# Redesigning a nanobody against a Bacteroidota putative small protein

The target is a putative small protein from Bacteroidota: MNNTQKIVSVELPSDILLALNSNEAELKSHIKISLALRLFQQQKLTLGKAAQLAGVSRLNFEKLLAENGIPISHLDIDDVYSDSEKLL

The starting nanobody, numbered sequentially along its chain: QVQLQESGGGLVQAGGSLRLSCAASERIFSINSMGWYRQAPGKEREFVATIVSGGSIDYADSVKGRFTISRDNAKNTVYLQMNSLKPEDTAVYYCAAKRYLLSGFYSYWGQGTQVTVSS

Predicted complex (target, then binder):
């Protein structure tokens, strides 16, 4: 399928752009980036899928994670279980 | 701390052109947008143009077709090409850079450059 875009319409307060001292392009970008960072932090998305949601390259998304203090690799459960397998 | 420096303002006749530049003092990987706002005497600051990190661009309706924003990511610099200038474009033009962190939304502003369009 060549069409990978889906439009989701969200109603926001009519003065949101004024309140944020912002514009439509910035708001759209802010929404996508904030959601992508949150969902990656919550382990709901892979790195590649989160970068796609944010609308940036994988490399640039990794920079965003670093700037927000979100580790790309957490304590991997596989790493922990590998060590704990020896304890069984 | 992002510091922004505008340049390129001045006096020009109606119908003329100016090019504004805004350089950030350092490279910041978290700059999510850079853009231009303007404020005429006795009026509220208004949006002019923005470019976001993903490349999307937005313009105020009053400048569409006459103004073009561009950027040089290697230099952390944005430009505003202003053509077909009108007396109504007279204002102090401010550069803005914005960061969207989970901890907060941060805006950084330049000191402004005066653009005056004589009739």
């Amino acid at each position: 399928m060549n069409n990978t875009q889906k439009i989701v319409s969200v109603e926001l307060p009519s003065d949101i752009l004024l309140a944020l001292n912002s514009n439509e392009a910035e708001l759209k970008s802010h929404i996508k980036i904030s959601l992508a960072l949150r969902l990656f932090q919550q382990q709901k998305l892979t790195l590649g899928k989160a970068a796609q949601l944010a609308g940036v390259s994988r490399l640039n998304f990794e920079k965003l994670l670093a700037e927000n203090g979100i580790p790309i690799s957490h304590l991997d459960i596989d790493d922990v279980y590998s060590d704990s397998e020896k304890l069984l | 701390q992002v510091q922004l420096q505008e340049s390129g303002g001045g006096l020009v006749q109606a119908g003329g052109s100016l090019r504004l530049s805004c350089a950030a003092s350092e490279r910041i990987f978290s700059i999510n947008s850079m853009g231009w706002y303007r404020q005429a005497p006795g009026k509220e600051r208004e949006f002019v143009a923005t470019i976001v990190s993903g490349g999307s661009i937005d313009y105020a309706d009053s400048v569409k077709g006459r103004f073009t924003i561009s950027r040089d990511n290697a230099k952390n610099t944005v430009y505003l090409q202003m053509n077909s200038l009108k007396p109504e474009d007279t204002a102090v033009y401010y550069c803005a850079a914005k960061r969207y962190l989970l901890s907060g939304f941060y805006s950084y502003w330049g000191q402004g450059t005066q653009v005056t369009v004589s009739s």

All structures and binding outcomes here are computer predictions, not measurements.

## Valine 52 to threonine, tyrosine 100 to phenylalanine

The binder's Val52, in CDR2, rests against target Ala25, Glu26 and Ser29, while its CDR3 Tyr100 meets target His30. With both changed, predicted binding stays put, so the starting design stands. Thr52 loses target Glu26, Phe100 adds target Ser34, and CDR1 loses its backbone hydrogen bonds to target Glu67. Gains and losses may cancel.

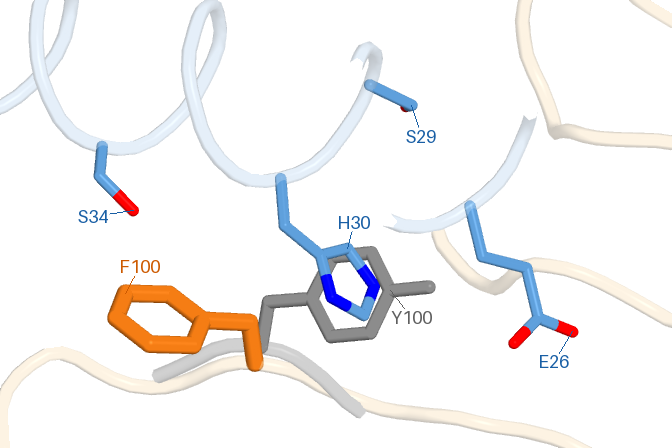
Tyrosine 100 (gray) to phenylalanine (orange), with target Glu26, Ser29, His30 and Ser34 (blue). In every panel, a dashed line is a polar contact in that particular model; only those that persist from model to model count as bonds in the text.

## Tyrosine 100 to phenylalanine, leucine 101 to glycine

In CDR3, Tyr100 contacts target His30, and Leu101 grazes target Glu67 and Asn68. The resulting binder is predicted to be about as tight as the start. Phe100 spreads across target Glu26, Ser29 and His30, perhaps offsetting CDR1's lost hydrogen bonds to target Glu67.

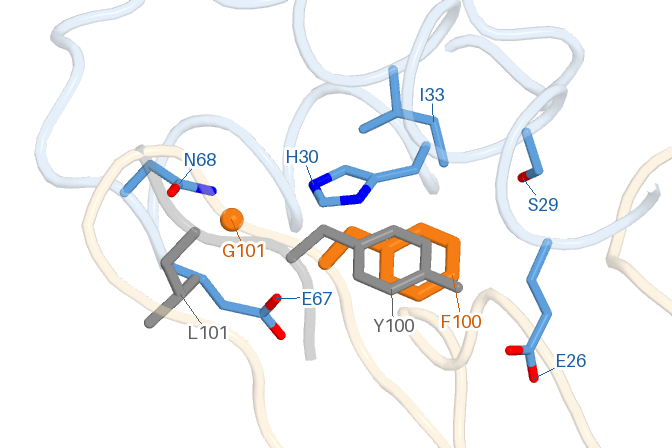
Tyrosine 100 to phenylalanine and leucine 101 to glycine, with target His30 and Asn68.

## Tyrosine 100 to histidine, phenylalanine 105 to threonine

Both rings belong to CDR3: Tyr100 lies against target His30, and Phe105 brushes target Leu20. This variant is expected to lose affinity. Its placement is uncertain, but the smaller, more polar replacements may bury less hydrophobic surface.

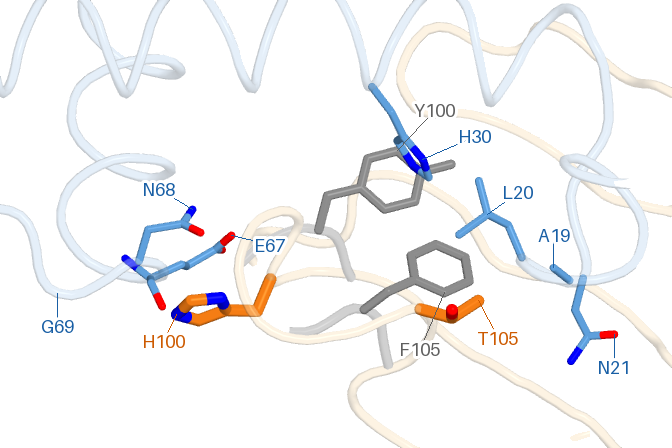
Tyrosine 100 to histidine and phenylalanine 105 to threonine, with target Leu20 and His30.

## Isoleucine 28 to phenylalanine, phenylalanine 29 to asparagine

In CDR1, Ile28 skims target Glu67, while Phe29 leans on target Lys63 and Glu67, hydrogen-bonding to the latter through its backbone. The changes are likely neutral for predicted binding. Phe28 finds no lasting partner and Asn29 makes only faint contact, suggesting that the ring at 29 is dispensable.

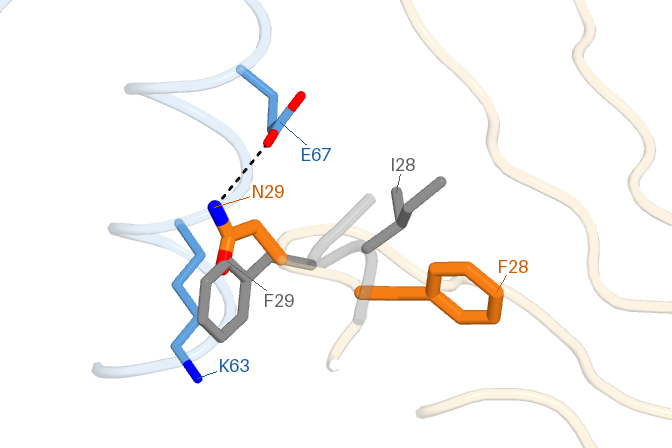
Isoleucine 28 to phenylalanine and phenylalanine 29 to asparagine, with target Lys63 and Glu67.

## Threonine 50 to tyrosine, leucine 102 to tyrosine

CDR2's Thr50 touches target Asn23 and hydrogen-bonds to target Glu26. CDR3's Leu102 sits against target Leu37 and Asn68, its backbone hydrogen-bonded to the latter. With two tyrosines, predicted binding goes down. No reliable arrangement emerges; either ring may be too bulky.

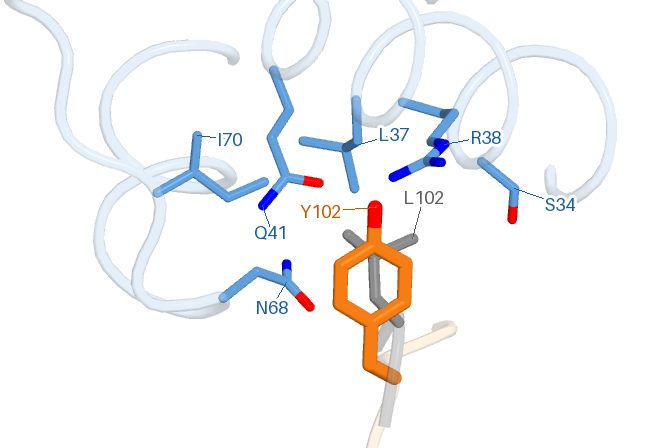
Leucine 102 to tyrosine, with target Leu37 and Asn68.

## Phenylalanine 29 to arginine, leucine 102 to tyrosine

The binder's Phe29 contacts target Lys63 and Glu67, and its Leu102 contacts target Leu37 and Asn68. The result is modelled as a looser binder than the start. Its contacts are unresolved, but Tyr102 recurs from the previous variant, making crowding there a plausible cause.

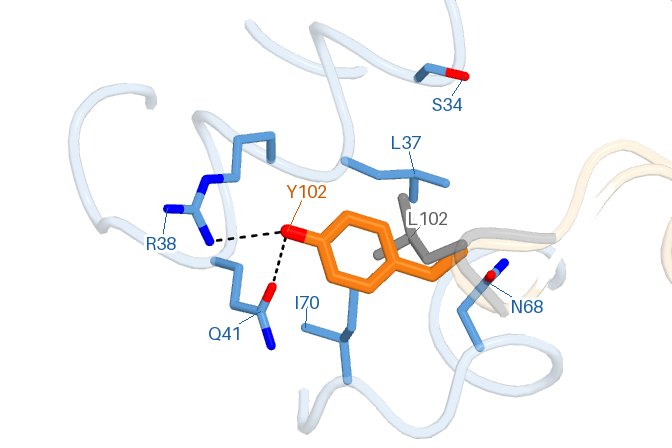
Leucine 102 to tyrosine, with target Ser34, Leu37 and Asn68.

## Aspartate 58 to glutamine, leucine 102 to isoleucine

CDR2's Asp58 touches target Ala25, while CDR3's Leu102 meets target Leu37 and Asn68. This variant is expected to roughly keep the starting affinity. Gln58 hydrogen-bonds to the backbone of target Ala25. Ile102 trades target Leu37 for Ile70 and retains the backbone hydrogen bond to target Asn68, so a similarly sized aliphatic residue seems acceptable.

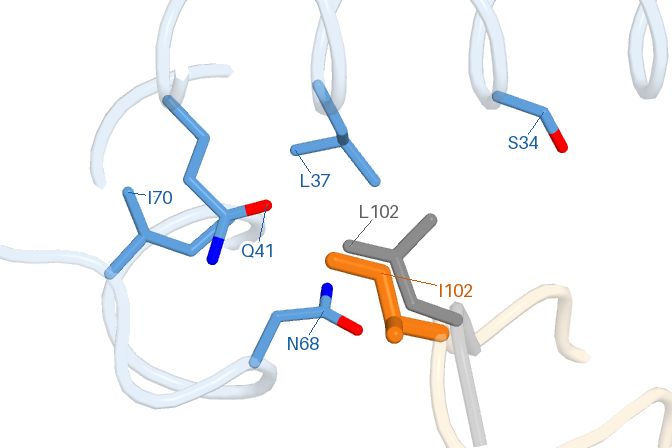
Leucine 102 to isoleucine, with target Leu37, Asn68 and Ile70.

## Serine 33 to tyrosine, valine 52 to tyrosine

CDR1's Ser33 hydrogen-bonds to target Glu26, and CDR2's Val52 lies against the same target helix. The pair is predicted to be detrimental to binding. The complex cannot be placed confidently, but large rings may not fit where small side chains approach the helix closely.

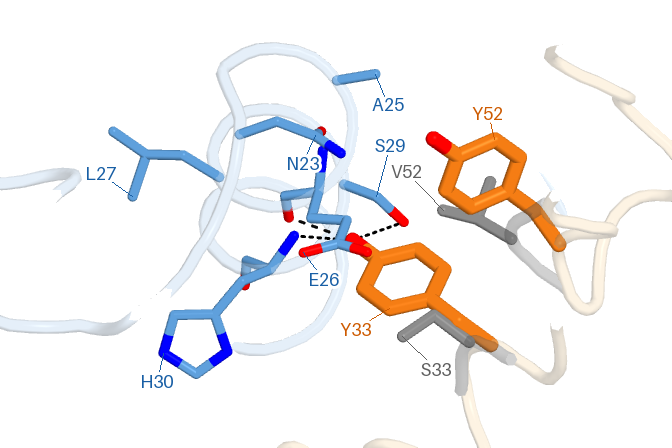
Serine 33 and valine 52 to tyrosine, with target Ala25, Glu26 and Ser29.

## Phenylalanine 29 to tyrosine, leucine 101 to tyrosine

The binder's Phe29 rests on target Lys63 and Glu67, and its Leu101 only just reaches target Glu67 and Asn68. Computed binding stays about level. Both positions may be permissive, although the geometry is too uncertain to say where the tyrosines go.

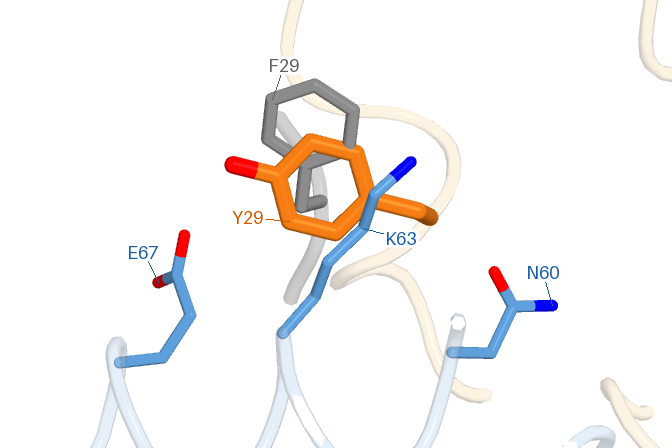
Phenylalanine 29 to tyrosine, with target Asn60, Lys63 and Glu67.

## Phenylalanine 29 to arginine, serine 30 to glutamate

These CDR1 neighbors both hydrogen-bond to target Glu67 through their backbones. The binder carrying the charged pair is predicted to be about as tight as the start. Without a dependable structure, there is no basis for claiming new salt bridges.

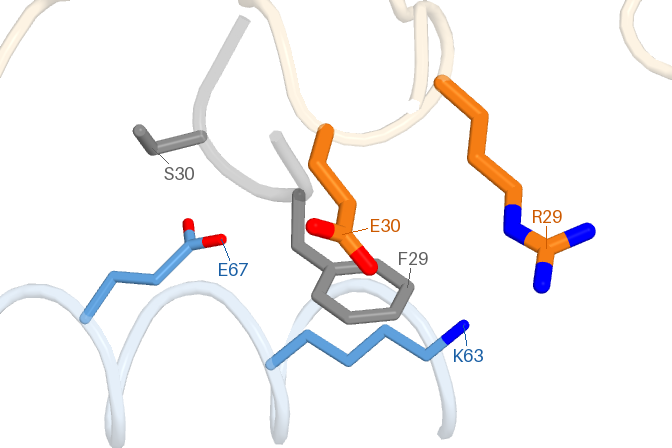
Phenylalanine 29 to arginine and serine 30 to glutamate, overlaid on the earlier design's pose, with target Lys63 and Glu67.

## Leucine 101 to serine, leucine 102 to asparagine

In CDR3, Leu101 lightly touches target Glu67 and Asn68, while Leu102 nestles against target Leu37 and Asn68. This variant is expected to lose affinity. The new contacts are uncertain, but polar asparagine probably suits the hydrophobic target Leu37 poorly, and Ser101 may contribute.

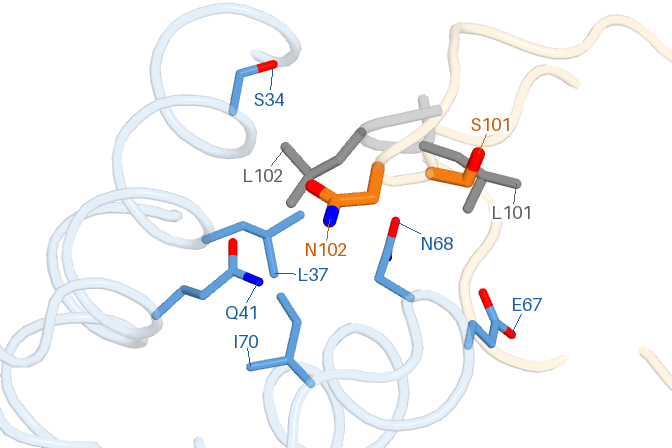
Leucine 101 to serine and leucine 102 to asparagine, with target Leu37 and Asn68.

## Serine 30 to tyrosine, valine 52 to arginine

CDR1's Ser30 contacts target Glu67, and CDR2's Val52 contacts target Ala25, Glu26 and Ser29. The changes are likely detrimental to modelled binding. No trustworthy structure results. Arginine could in principle pair with target Glu26, but its length may crowd the helix.

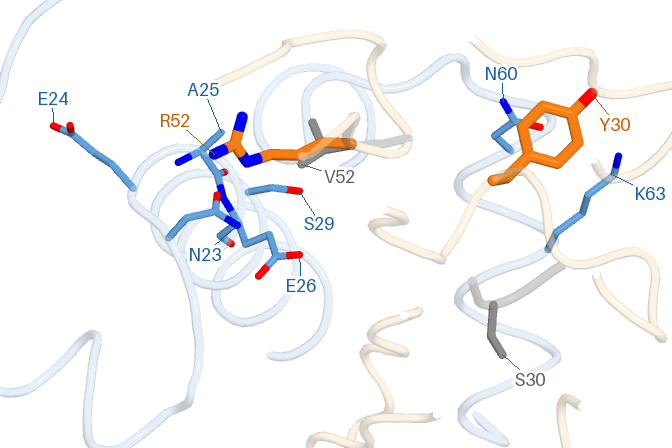
Serine 30 to tyrosine and valine 52 to arginine, overlaid on the earlier design's pose, with target Glu26 and Lys63.

## Serine 56 to aspartate, tyrosine 100 to phenylalanine

CDR2's Ser56 has no consistent target partner, and CDR3's Tyr100 meets target His30. Predicted binding goes up, making this the best design so far, and both changes carry forward. Phe100 covers target Glu26, Ser29 and His30, while Asp56 grazes target Ala25. Losing the hydroxyl may let the ring settle onto the helix, but earlier Phe100 variants are neutral, so neither change earns sole credit.

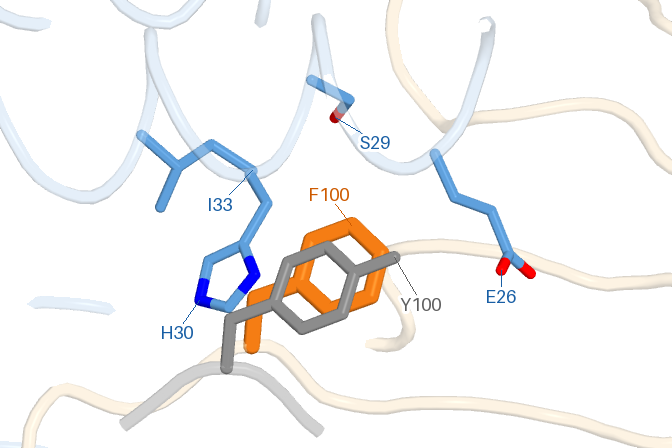
Tyrosine 100 to phenylalanine, with target Glu26, Ser29 and His30.

## Serine 53 to proline, glycine 54 to serine

In CDR2, Ser53 skims target Ser29, Ile33, Gly55 and Val56, and Gly54 brushes target Gly55. The resulting binder is predicted to be tighter than the best design so far, and both changes are kept. Ser54 settles against target Gly55. Elsewhere in the binder, Ser30 hydrogen-bonds to target Lys63 and Ile31 meets target Asn60 and Lys63, although Ser33 loses its hydrogen bond to target Glu26. Both changes restrict backbone motion, which may hold CDR2 in a suitable shape.

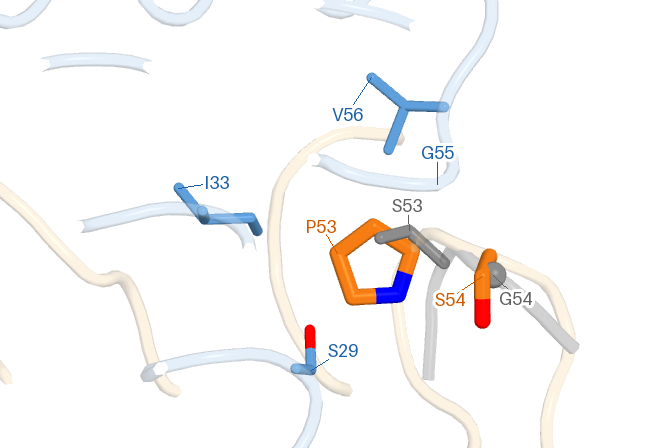
Serine 53 to proline and glycine 54 to serine, with target Ile33, Gly55 and Val56.

## Phenylalanine 105 to valine, serine 107 to glutamate

CDR3's Phe105 now rests on target His30, while its Ser107 makes no stable contact. This variant is expected to gain affinity and becomes the best design so far. Val105 scarcely reaches target His30, Glu107 finds no steady partner, and binder Asp58 gains contact with target Asn23. These contacts do not clearly explain the gain.

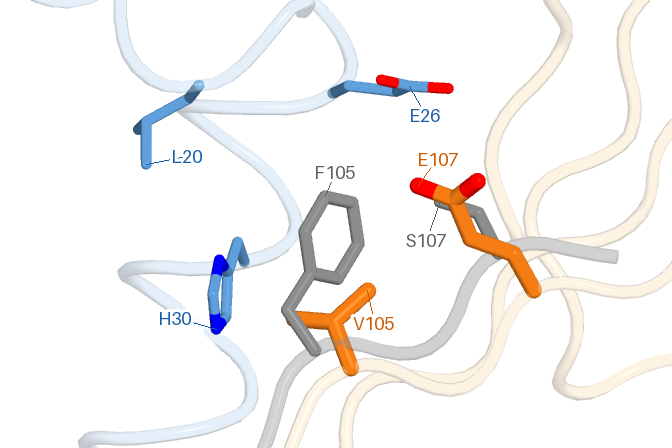
Phenylalanine 105 to valine and serine 107 to glutamate, with target Leu20, Glu26 and His30.

## Aspartate 58 to tryptophan, leucine 102 to asparagine

Binder Asp58 now touches target Asn23 and hydrogen-bonds to the backbone of target Glu24; binder Leu102 lies against target Ser34 and Leu37. The changes are predicted to be strongly detrimental and are dropped. Trp58 keeps contact but loses that hydrogen bond. Asn102 retains its backbone bond to target Asn68 but loses the packing against the helix. Either loss could matter, and both Asn102 variants point to a need for hydrophobic contact there.

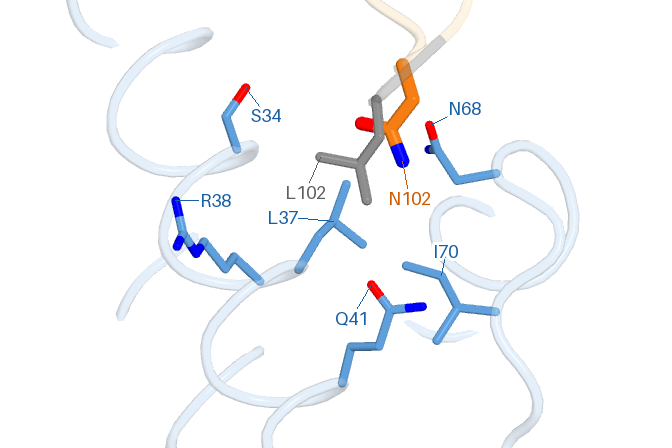
Leucine 102 to asparagine, with target Ser34, Leu37 and Asn68.

## Valine 52 to threonine, proline 53 to serine

In CDR2, Val52 contacts target Ala25, Glu26 and Ser29, and Pro53 grazes target Ser29, Ile33 and Val56. Predicted binding goes down sharply, so neither change is kept. Thr52 loses target Glu26 and binder Ser30 loses a hydrogen bond to target Asn60, though binder Arg27 gains a salt bridge to target Glu67. Since Thr52 appears in an earlier neutral variant, losing proline's rigidity is a plausible cause, but it is not isolated.

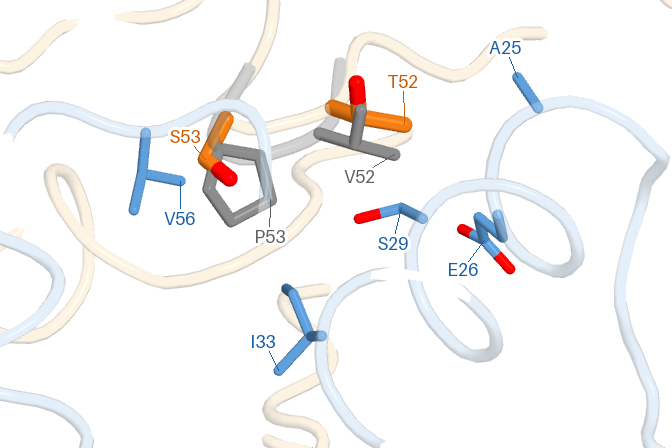
Valine 52 to threonine and proline 53 to serine, with target Glu26, Ser29 and Val56.

## The final design and what this target wants

The best design overall carries Pro53, Ser54, Asp56, Phe100, Val105 and Glu107: QVQLQESGGGLVQAGGSLRLSCAASERIFSINSMGWYRQAPGKEREFVATIVPSGDIDYADSVKGRFTISRDNAKNTVYLQMNSLKPEDTAVYYCAAKRFLLSGVYEYWGQGTQVTVSS

It is predicted to bind far better than the start, with moderate confidence in the modelled interface.

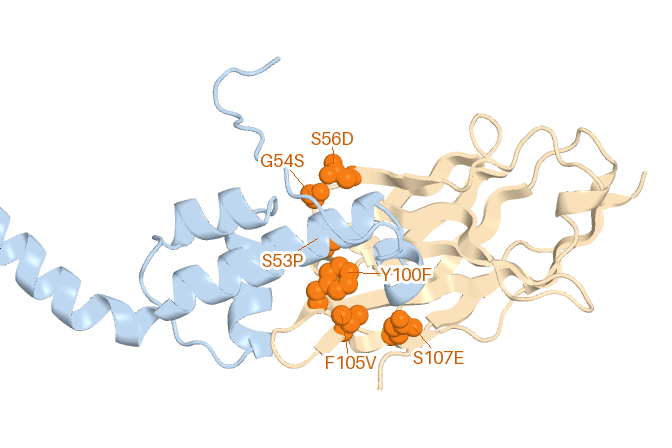
The final complex, with the target pale blue, the binder pale orange and the changed side chains as orange spheres.

The predictions favor a close fit along the target helix bearing Glu26, Ser29 and His30. The binder supplies a compact valine at 52, a phenylalanine ring at 100 and a positive Lys98, never varied here, that forms a salt bridge with target Glu26. Binder position 102 suits leucine or isoleucine, with its backbone hydrogen-bonded to target Asn68.

Around this core, binder Phe47, Thr50 and Asp58 meet target Asn23, and binder Arg99 pairs with target Glu67. In CDR1, polar Ser30 and hydrophobic Ile31 engage target Asn60 and Lys63. Pro53 with Ser54 is favored, possibly for stiffness, whereas binder positions 29 and 101 tolerate varied side chains.

The predictions disfavor tyrosine or asparagine at binder position 102, bulky residues at 33, 50 and 52, and His100 combined with Thr105. Because every variant pairs two changes, each single-position preference remains an inference.